An arginine on one of the target's strands lay beneath the starting binder's sheet, touching both side chains and backbone. It belonged to a site rich in basic residues on an RNA 2',3'-cyclic phosphodiesterase from a Cloacimonadota bacterium.

Target sequence, possibly a single domain: MTQRCFIALELPQPLMQPLMRALLGFSGIKGVNWTAGHNLHLTLLFLGDVSVERIPEVAEIVEELSNTWQPISMAARGIELFPSSHPRLIWINLEAQSQEIFAMHKELIKRIRPIVPDIDTKALKLHITLGRIKRPLPVQIERRLMETPVDTQVYEYDTINLYRSQLRPQGPHYSIIKQSILQ

Starting minibinder, 93 residues: EKRKERLKKIKKLIKKVVKKELKKKGIDIKIKNVEIVEDPDGNIDAIVEFINEDNGENGVAFLDIDANKTNEDSLKILDMFVYTEDNEEILEQ

A model of the two together, with the target as the first chain:
């Protein structure tokens, strides 16, 4: 028996709440599955299907590593739609203030691969998914989304979670398996 | 390398599924393009551009899929929306 898992950082509250407020103006748009505010996150590593027996070992590794890492400073940039021709994703780009988050990504892969050998090792992208587009959006709505102001101050990300993901027609459902605080 | 091979297999399966589903509706298509959109959480969406061979009309299919990493021969479709040049819905699943 397996569970679909990933490892991610939580958004700081000062960033999350204004984002949720800004997106309220778009709540009436049909054809977008918006990420619930409590589910907003920055994915560090997608694990895929993990054997239930292995999940405690993964959680222990994440906790162990979190004790060696300090909070990560990042600044949000604008809202983007991807791909540009037929948008399917709405996300915010982040800029890291240092290379430490990329080293964290590599260390997670190194430590977890012996337990979860089929980890997808694609490059880390600093995207926070705000919504998934199910039906084409009018061009003016796409433009309004991309022009929506985003707080660009530097915030510290200090909470790393191991998530369970359940794929559904209406969108993914996430739950936290293990939460750890960076020191 | 394994990721590139996996994506190639997924694209091939997507083409097969879209052609099959539209043929059930009596529509023969020529696929023009398949673009895979993978988010950081491993969710895979697809965009399929096609031509309806019966009337020459351009169309697009949006697919949300659950690609099983252990079984590369099958795709689970979570949602599918097909529309034409007039943005008219043909198929929803």
């Amino acid at each position: 028996m397996t569970q679909r898992c990933f490892i991610a950082l939580e958004l700081p509250q000062p960033l999350m709440q204004p984002l949720m407020r800004a997106l309220l103006g778009f709540s009436g748009i049909k054809g977008v599955n918006w990420t619930a505010g409590h589910n907003l996150h920055l994915t560090l590593l997608f694990l895929g299907d993990v054997s239930v027996e292995r999940i405690p070992e993964v959680a222990e590794i994440v906790e162990e590593l979190s004790n060696t890492w300090q909070p990560i400073s990042m600044a949000a940039r604008g809202i983007e739609l991807f791909p540009s021709s037929h948008p399917r994703l709405i996300w915010i780009n982040l800029e890291a203030q240092s290379q430490e988050i990329f080293a964290m990504h590599k260390e997670l892969i190194k430590r977890i691969r012996p337990i979860v050998p089929d980890i997808d090792t694609k490059a880390l992208k600093l995207h926070i998914t705000l919504g998934r587009i199910k039906r084409p959006l009018p061009v003016q709505i796409e433009r309004r989304l991309m022009e929506t102001p985003v707080d660009t101050q530097v915030y510290e990300y200090d909470t790393i979670n191991l998530y369970r993901s359940q794929l559904r027609p209406q969108g993914p459902h996430y739950s936290i398996i293990k939460q750890s605080i960076l020191q | 390398e394994k990721r590139k091979e996996r994506l190639k297999k997924i694209k091939k399966l997507i083409k097969k599924v879209v052609k099959k589903e539209l043929k059930k509706k009596g529509i023969d298509i020529k696929i023009k393009n398949v673009e895979i959109v993978e988010d950081p959480d491993g969710n895979i969406d697809a965009i399929v551009e096609f031509i309806n061979e019966d009337n020459g009309e351009n169309g697009v299919a949006f697919l949300d899929i659950d690609a099983n990493k252990t079984n590369e021969d099958s795709l689970k479709i979570l949602d599918m929306f097909v529309y034409t040049e007039d943005n008219e819905e043909i198929l929803e699943q």

That arginine was target R88. A script chose the binder mutations, and each candidate was built from and compared with the incumbent, the best design so far. All structures and binding outcomes here were computed, and none was measured.

## Candidate 1

D45->F in strand 2 and Y83->F in strand 4 were predicted to improve binding. D45 had packed against target R88 alone, whereas F45 also reached L89 and R132. An aromatic ring plausibly suited this floor of leucine and long arginine side chains. Binder F83 added target R135 to its P136 contact, although binder D79 lost its salt bridge to R135. Neither mutation was tested alone, and both passed into the new incumbent.

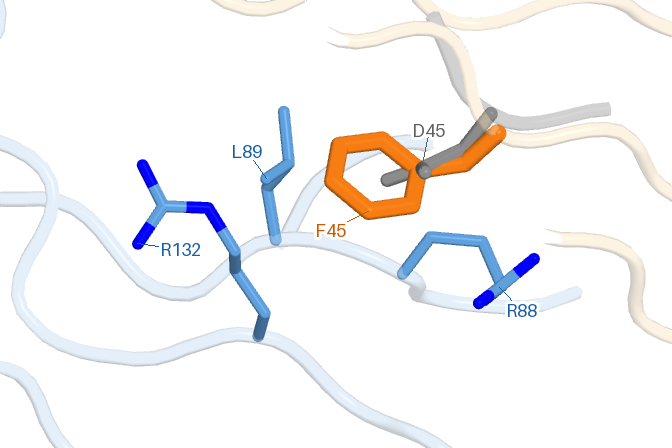
D45->F beside target R88, L89 and R132, with the old side chain gray, the new one orange and target residues blue. Throughout, dashed lines are the polar contacts of just the one model drawn; a bond that most other predictions lack is treated as absent in the text.

## Candidate 2

With the loop mutations D41->E and N68->T, predicted binding was essentially unchanged. The longer E41 kept the salt bridge to target R132 and hydrogen bonds to H41 and T43, but lost the bond to Y174. Binder T68 hydrogen-bonded to target R4, which N68 had only grazed. The incumbent stayed.

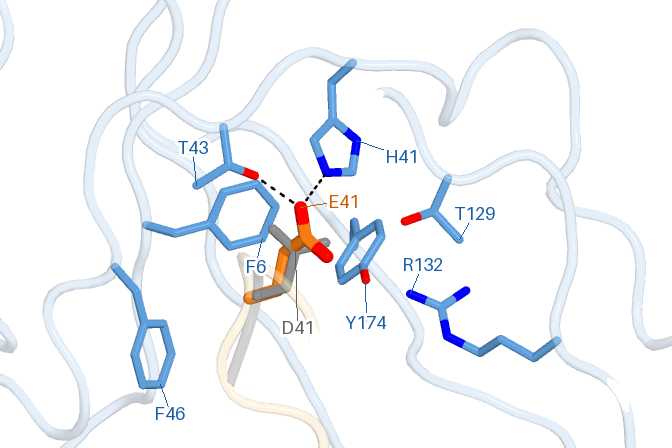
D41->E among target residues including H41, T43, R132 and Y174.

## Candidate 3

P40->A and D41->E, loop neighbors, were expected to leave affinity about level, and were not kept. Alanine packed on target T43 as proline had. E41 gave up target R4 and Y174 and leaned on F46, but its carboxylate still held H41, T43 and R132.

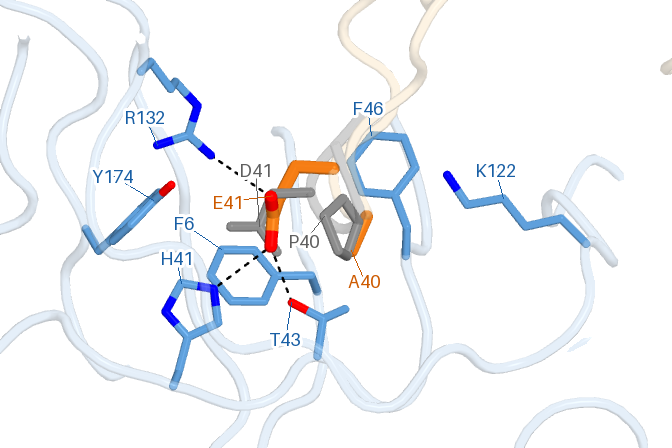
P40->A and D41->E near target F6, H41, T43, F46 and R132.

## Candidate 4

Pairing D41->E with I47->T in strand 2 made little difference to predicted binding. E41 sat as in candidate 3. I47 had packed against target P83, H86 and R88, but the smaller threonine touched only H86. Binder E35 gained a hydrogen bond to target S85, possibly offsetting that loss. The incumbent remained.

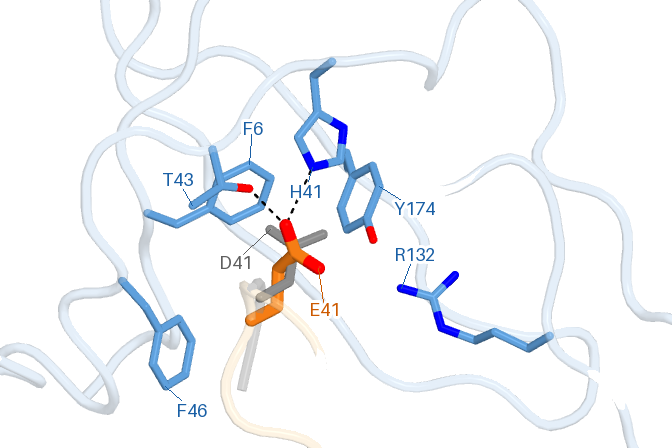
D41->E with target F6, H41, T43, F46, R132 and Y174.

## Candidate 5

E49->D in strand 2 and D64->Y in strand 3 were predicted to impair binding severely, and were discarded. Binder D49 replaced packing on target H86 with a hydrogen bond. D64 had formed salt bridges with target R88 and K134, whereas the neutral tyrosine merely brushed the stretch from L167 to P172. Losing those charge pairs seemed the likelier cause.

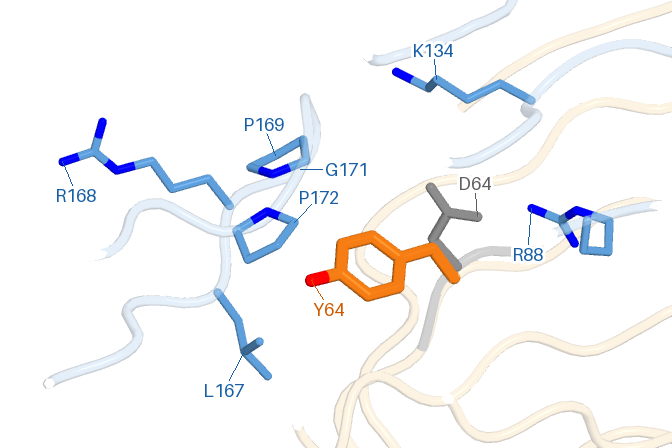
D64->Y with target R88, K134 and residues between L167 and P172.

## Candidate 6

Predicted binding held steady with K24->E in helix 1 and D41->E. Neither residue at binder position 24 touched the target consistently. E41 again engaged target H41, T43 and R132 without Y174, suggesting that the acid mattered more than its length. Neither mutation was retained.

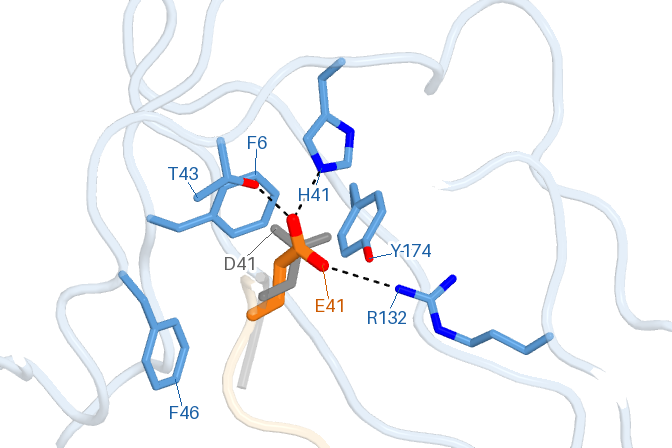
D41->E facing target F6, H41, T43, F46, R132 and Y174.

## Candidate 7

D39->H in strand 1 and D41->Q were expected to reduce affinity sharply, and were dropped. The variant could not be placed reliably, so its contacts were unknown. Both aspartates had formed salt bridges with target R132, and removing the two charges probably left that arginine poorly compensated.

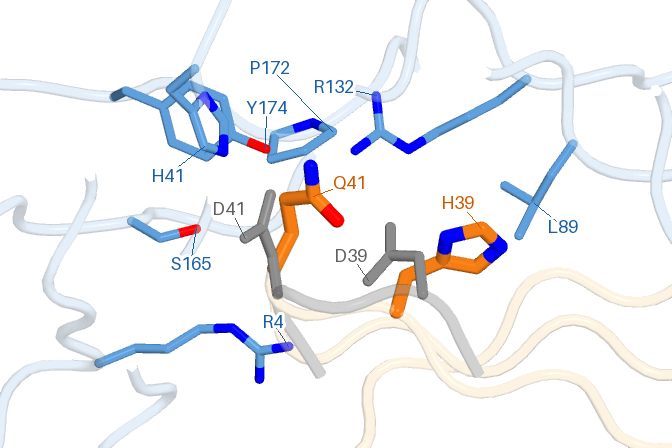
D39->H and D41->Q, with the variant laid onto the incumbent's pose, near target H41, L89, R132 and Y174.

## Candidate 8

L63->E in strand 3 and the loop mutation E89->S left predicted binding much the same, so the incumbent stood. Binder position 63 bonded to target R88 through its backbone, which glutamate did as well as leucine. S89 lost the salt bridge to target R135, but binder E92 formed one, perhaps standing in.

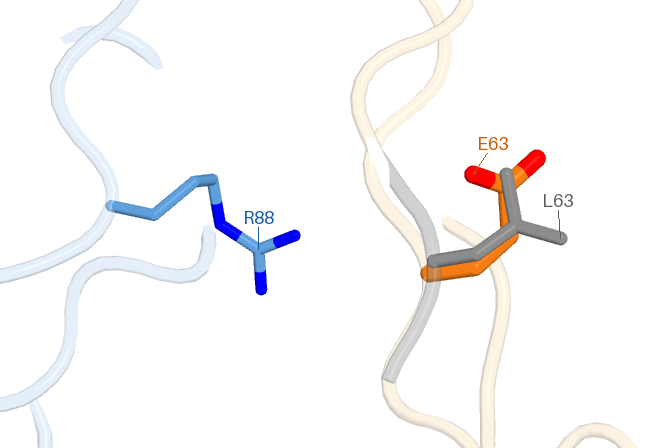
L63->E beside target R88.

## Candidate 9

Predicted binding was far weaker with A46->Y in strand 2 and D64->K, and both were rejected. No trustworthy pose emerged. Lysine would have put a positive charge where D64 had paired with target R88 and K134, making repulsion a reasonable inference. Tyrosine's bulk might also have disturbed the backbone hydrogen bond from binder A46 to target R88.

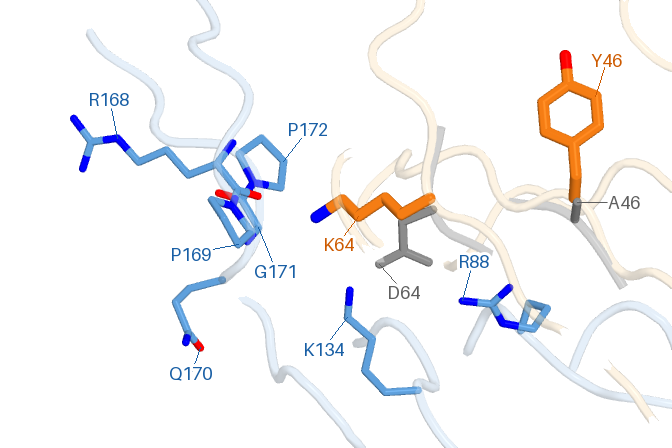
A46->Y and D64->K, with the variant laid onto the incumbent's pose, near target R88, K134 and R168 to P172.

## Candidate 10

The loop mutations P40->A and D73->N had no clear effect on expected affinity. A40 again preserved packing on target T43, and binder position 73 made no lasting contact in either form. Binder D66 and L78 slipped off target L167 at no evident cost. The incumbent was kept.

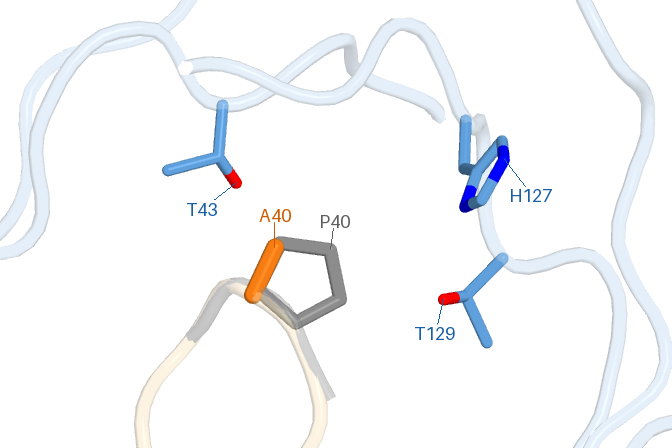
P40->A near target T43, H127 and T129.

## Candidate 11

I47->T with the reversion F83->Y was predicted to bind about as well as the incumbent, and did not replace it. T47 again touched only target H86. The restored tyrosine kept phenylalanine's packing on target R135 and P136 and added a hydrogen bond to the K134 backbone. Either ring appeared acceptable there.

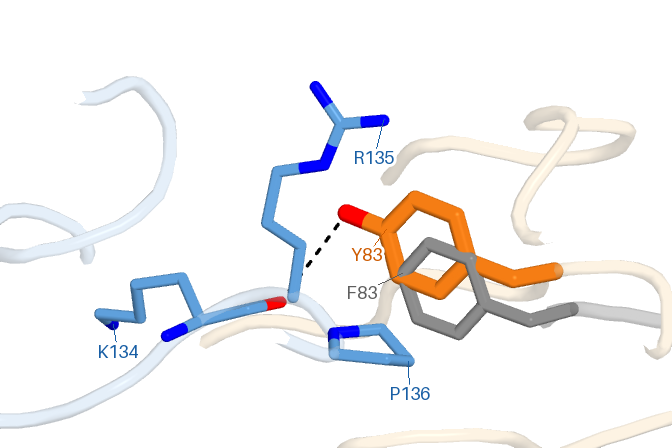
F83->Y against target K134, R135 and P136.

## Candidate 12

D39->G and N68->R were predicted to impair binding, and neither was adopted. Glycine lost the aspartate's packing on target L89 and salt bridge to R132, while binder P40 came away from target T43. Binder R68 only skimmed target D49. As in candidate 7, losing an acid beside R132 was a plausible explanation.

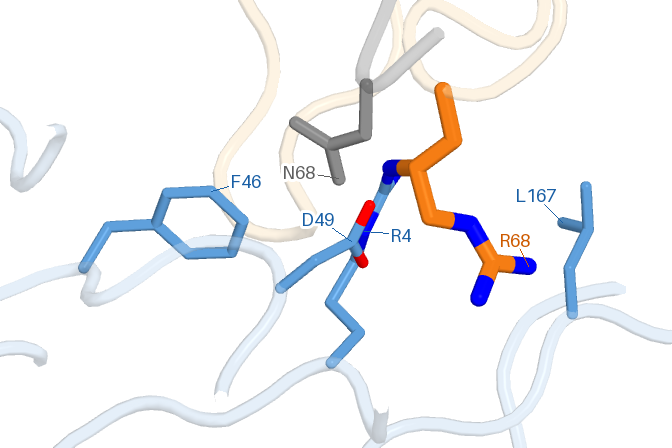
N68->R near target R4, F46, D49 and L167.

## Candidate 13

G42->Y in strand 2 and F62->E in strand 3 were expected to reduce affinity greatly, and were set aside. The modelled pose was too uncertain to read. F62 had spread across target H86, R88, K134, R135 and P136, and glutamate probably could not replace that broad packing despite its complementary charge. Tyrosine might also have crowded the spot where binder G42 bonded through its backbone to target R4.

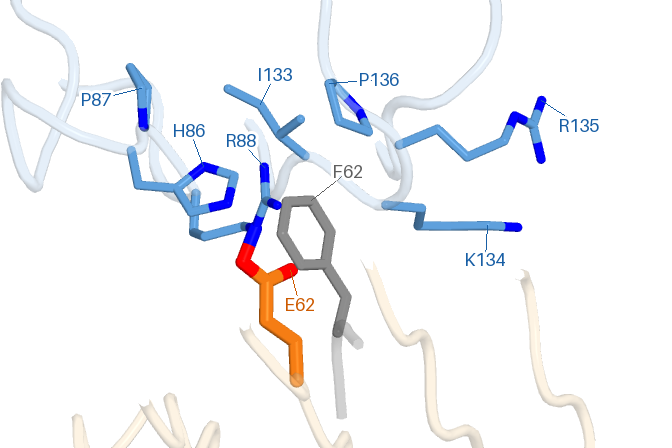
F62->E among target residues including H86, R88, K134, R135 and P136.

## Candidate 14

With E21->A in helix 1 and I47->T, predicted binding was stronger, and this pair entered the new incumbent. T47 traded isoleucine's wider packing for contact with target H86 and a hydrogen bond to R88, while binder E35 bonded to target S85. A hydroxyl could suit this polar edge, but I47->T had brought no gain in candidates 4 and 11, where the R88 bond was absent. Binder position 21 had no stable target contact, so the contacts did not fully explain the gain.

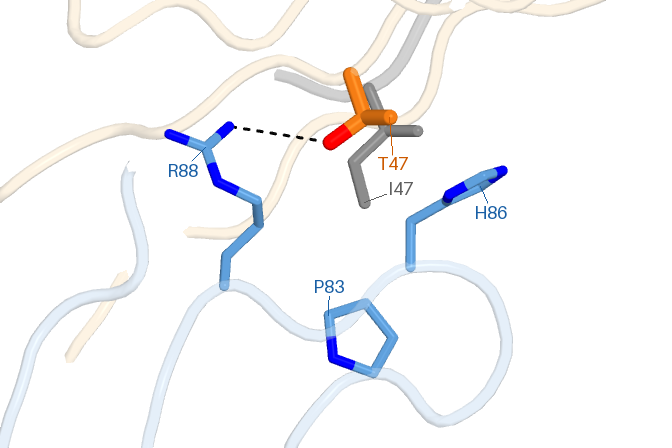
I47->T beside target P83, H86 and R88.

## Candidate 15

P40->A with F45->K was predicted to impair binding heavily, and the incumbent stayed. A40 still met target T43. K45 packed on the same residues as phenylalanine but brought positive charge close to target R88 and R132, and binder D41 lost its packing on target F6 and H41. Since P40->A had been tolerated earlier, repulsion from the lysine was the likelier cause.

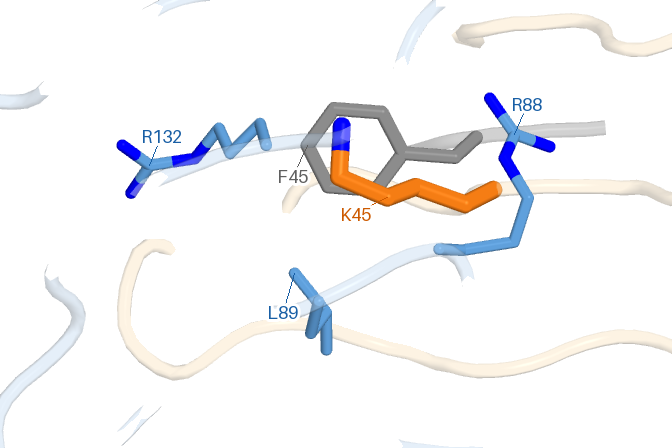
F45->K against target R88, L89 and R132.

## Candidate 16

Predicted binding was weaker after V37->I in strand 1 and V82->I in strand 4, so neither was kept. I37 added target R88 and L89 to valine's contacts with F82 and P83, while binder position 82 stayed off the interface. However, binder E35 lost its bond to target S85, and binder E38 its salt bridge to target K122. The extra bulk may have shifted strand 1.

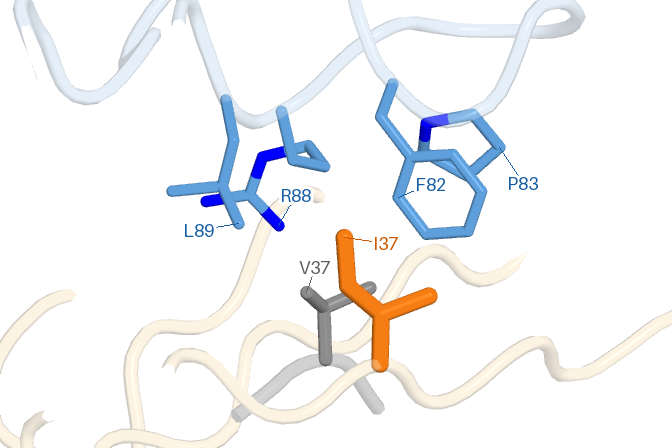
V37->I with target F82, P83, R88 and L89.

## Candidate 17

D41->E and F45->Y were expected neither to enhance nor to reduce affinity appreciably. E41 again held target H41, T43 and R132. Y45 preserved the ring's packing on target R88, L89 and R132 and added a hydrogen bond to R132, suggesting that the ring was the useful feature. The incumbent remained.

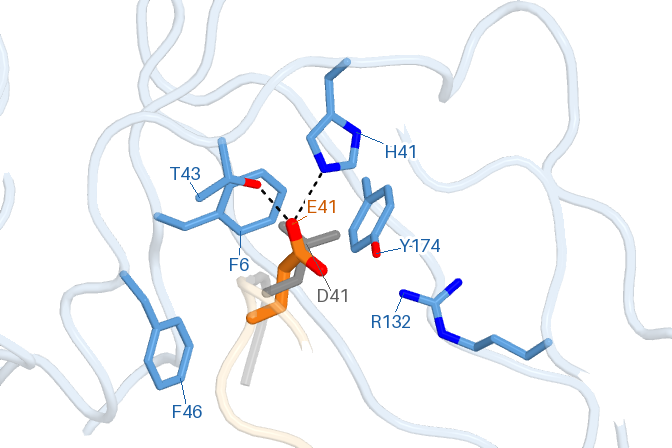
D41->E beside target F6, H41, T43, F46, R132 and Y174.

## Candidate 18

The loop mutations D41->P and N87->G were predicted to impair binding, and were not carried forward. Proline packed only on target F46, giving up the aspartate's hydrogen bonds and its salt bridge to R132. Binder G87 lost asparagine's contact with target P136. Either loss could have contributed, though the result fitted a preference for an acid at binder position 41.

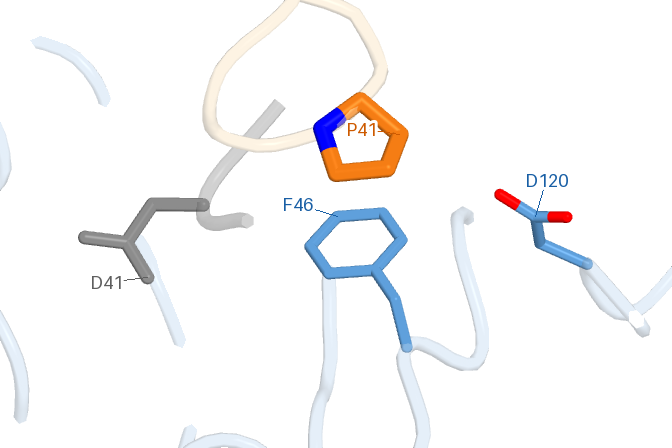
D41->P near target F46 and D120, with the old binder laid onto the new pose.

## The final design

Candidate 14 was the best overall, carrying E21->A, D45->F, I47->T and Y83->F. Its predicted binding was far stronger than the starting design's, and its interface was modelled with confidence.

Final sequence: EKRKERLKKIKKLIKKVVKKALKKKGIDIKIKNVEIVEDPDGNIFATVEFINEDNGENGVAFLDIDANKTNEDSLKILDMFVFTEDNEEILEQ

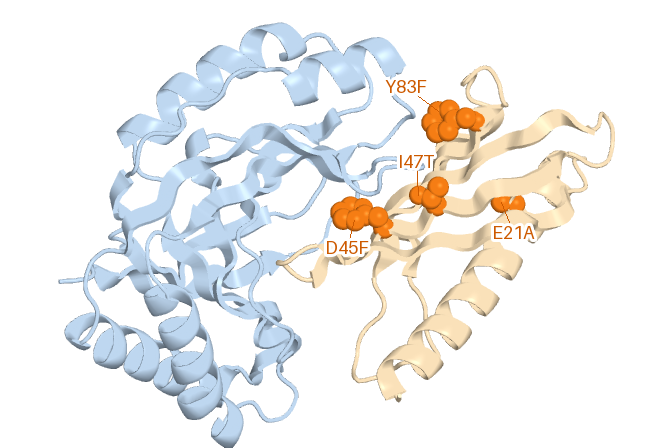
The final complex, with the target pale blue, the binder pale orange and side chains that differ from the start as orange spheres.

## What the target wanted

The predictions favored acids and aromatic rings placed against the target's basic residues. Binder D39 and D41 paired with target R132, and position 41, which also bonded to target H41 and T43, accepted glutamate. Binder D64 bridged target R88 and K134. Phenylalanine or tyrosine suited binder position 45, over target R88, L89 and R132, and position 83, over R135 and P136. Binder F62 covered the patch between, while the backbone at binder positions 46 and 63 held target R88.

At the edges, the predictions favored keeping valine at binder position 37 and allowed threonine or isoleucine at 47 and proline or alanine at 40. They disfavored candidates that removed the acids at 39, 41 or 64, put lysine at 45 or 64, or replaced the ring at 62 while adding bulk at 42. Because mutations came in pairs, these preferences remained inferences.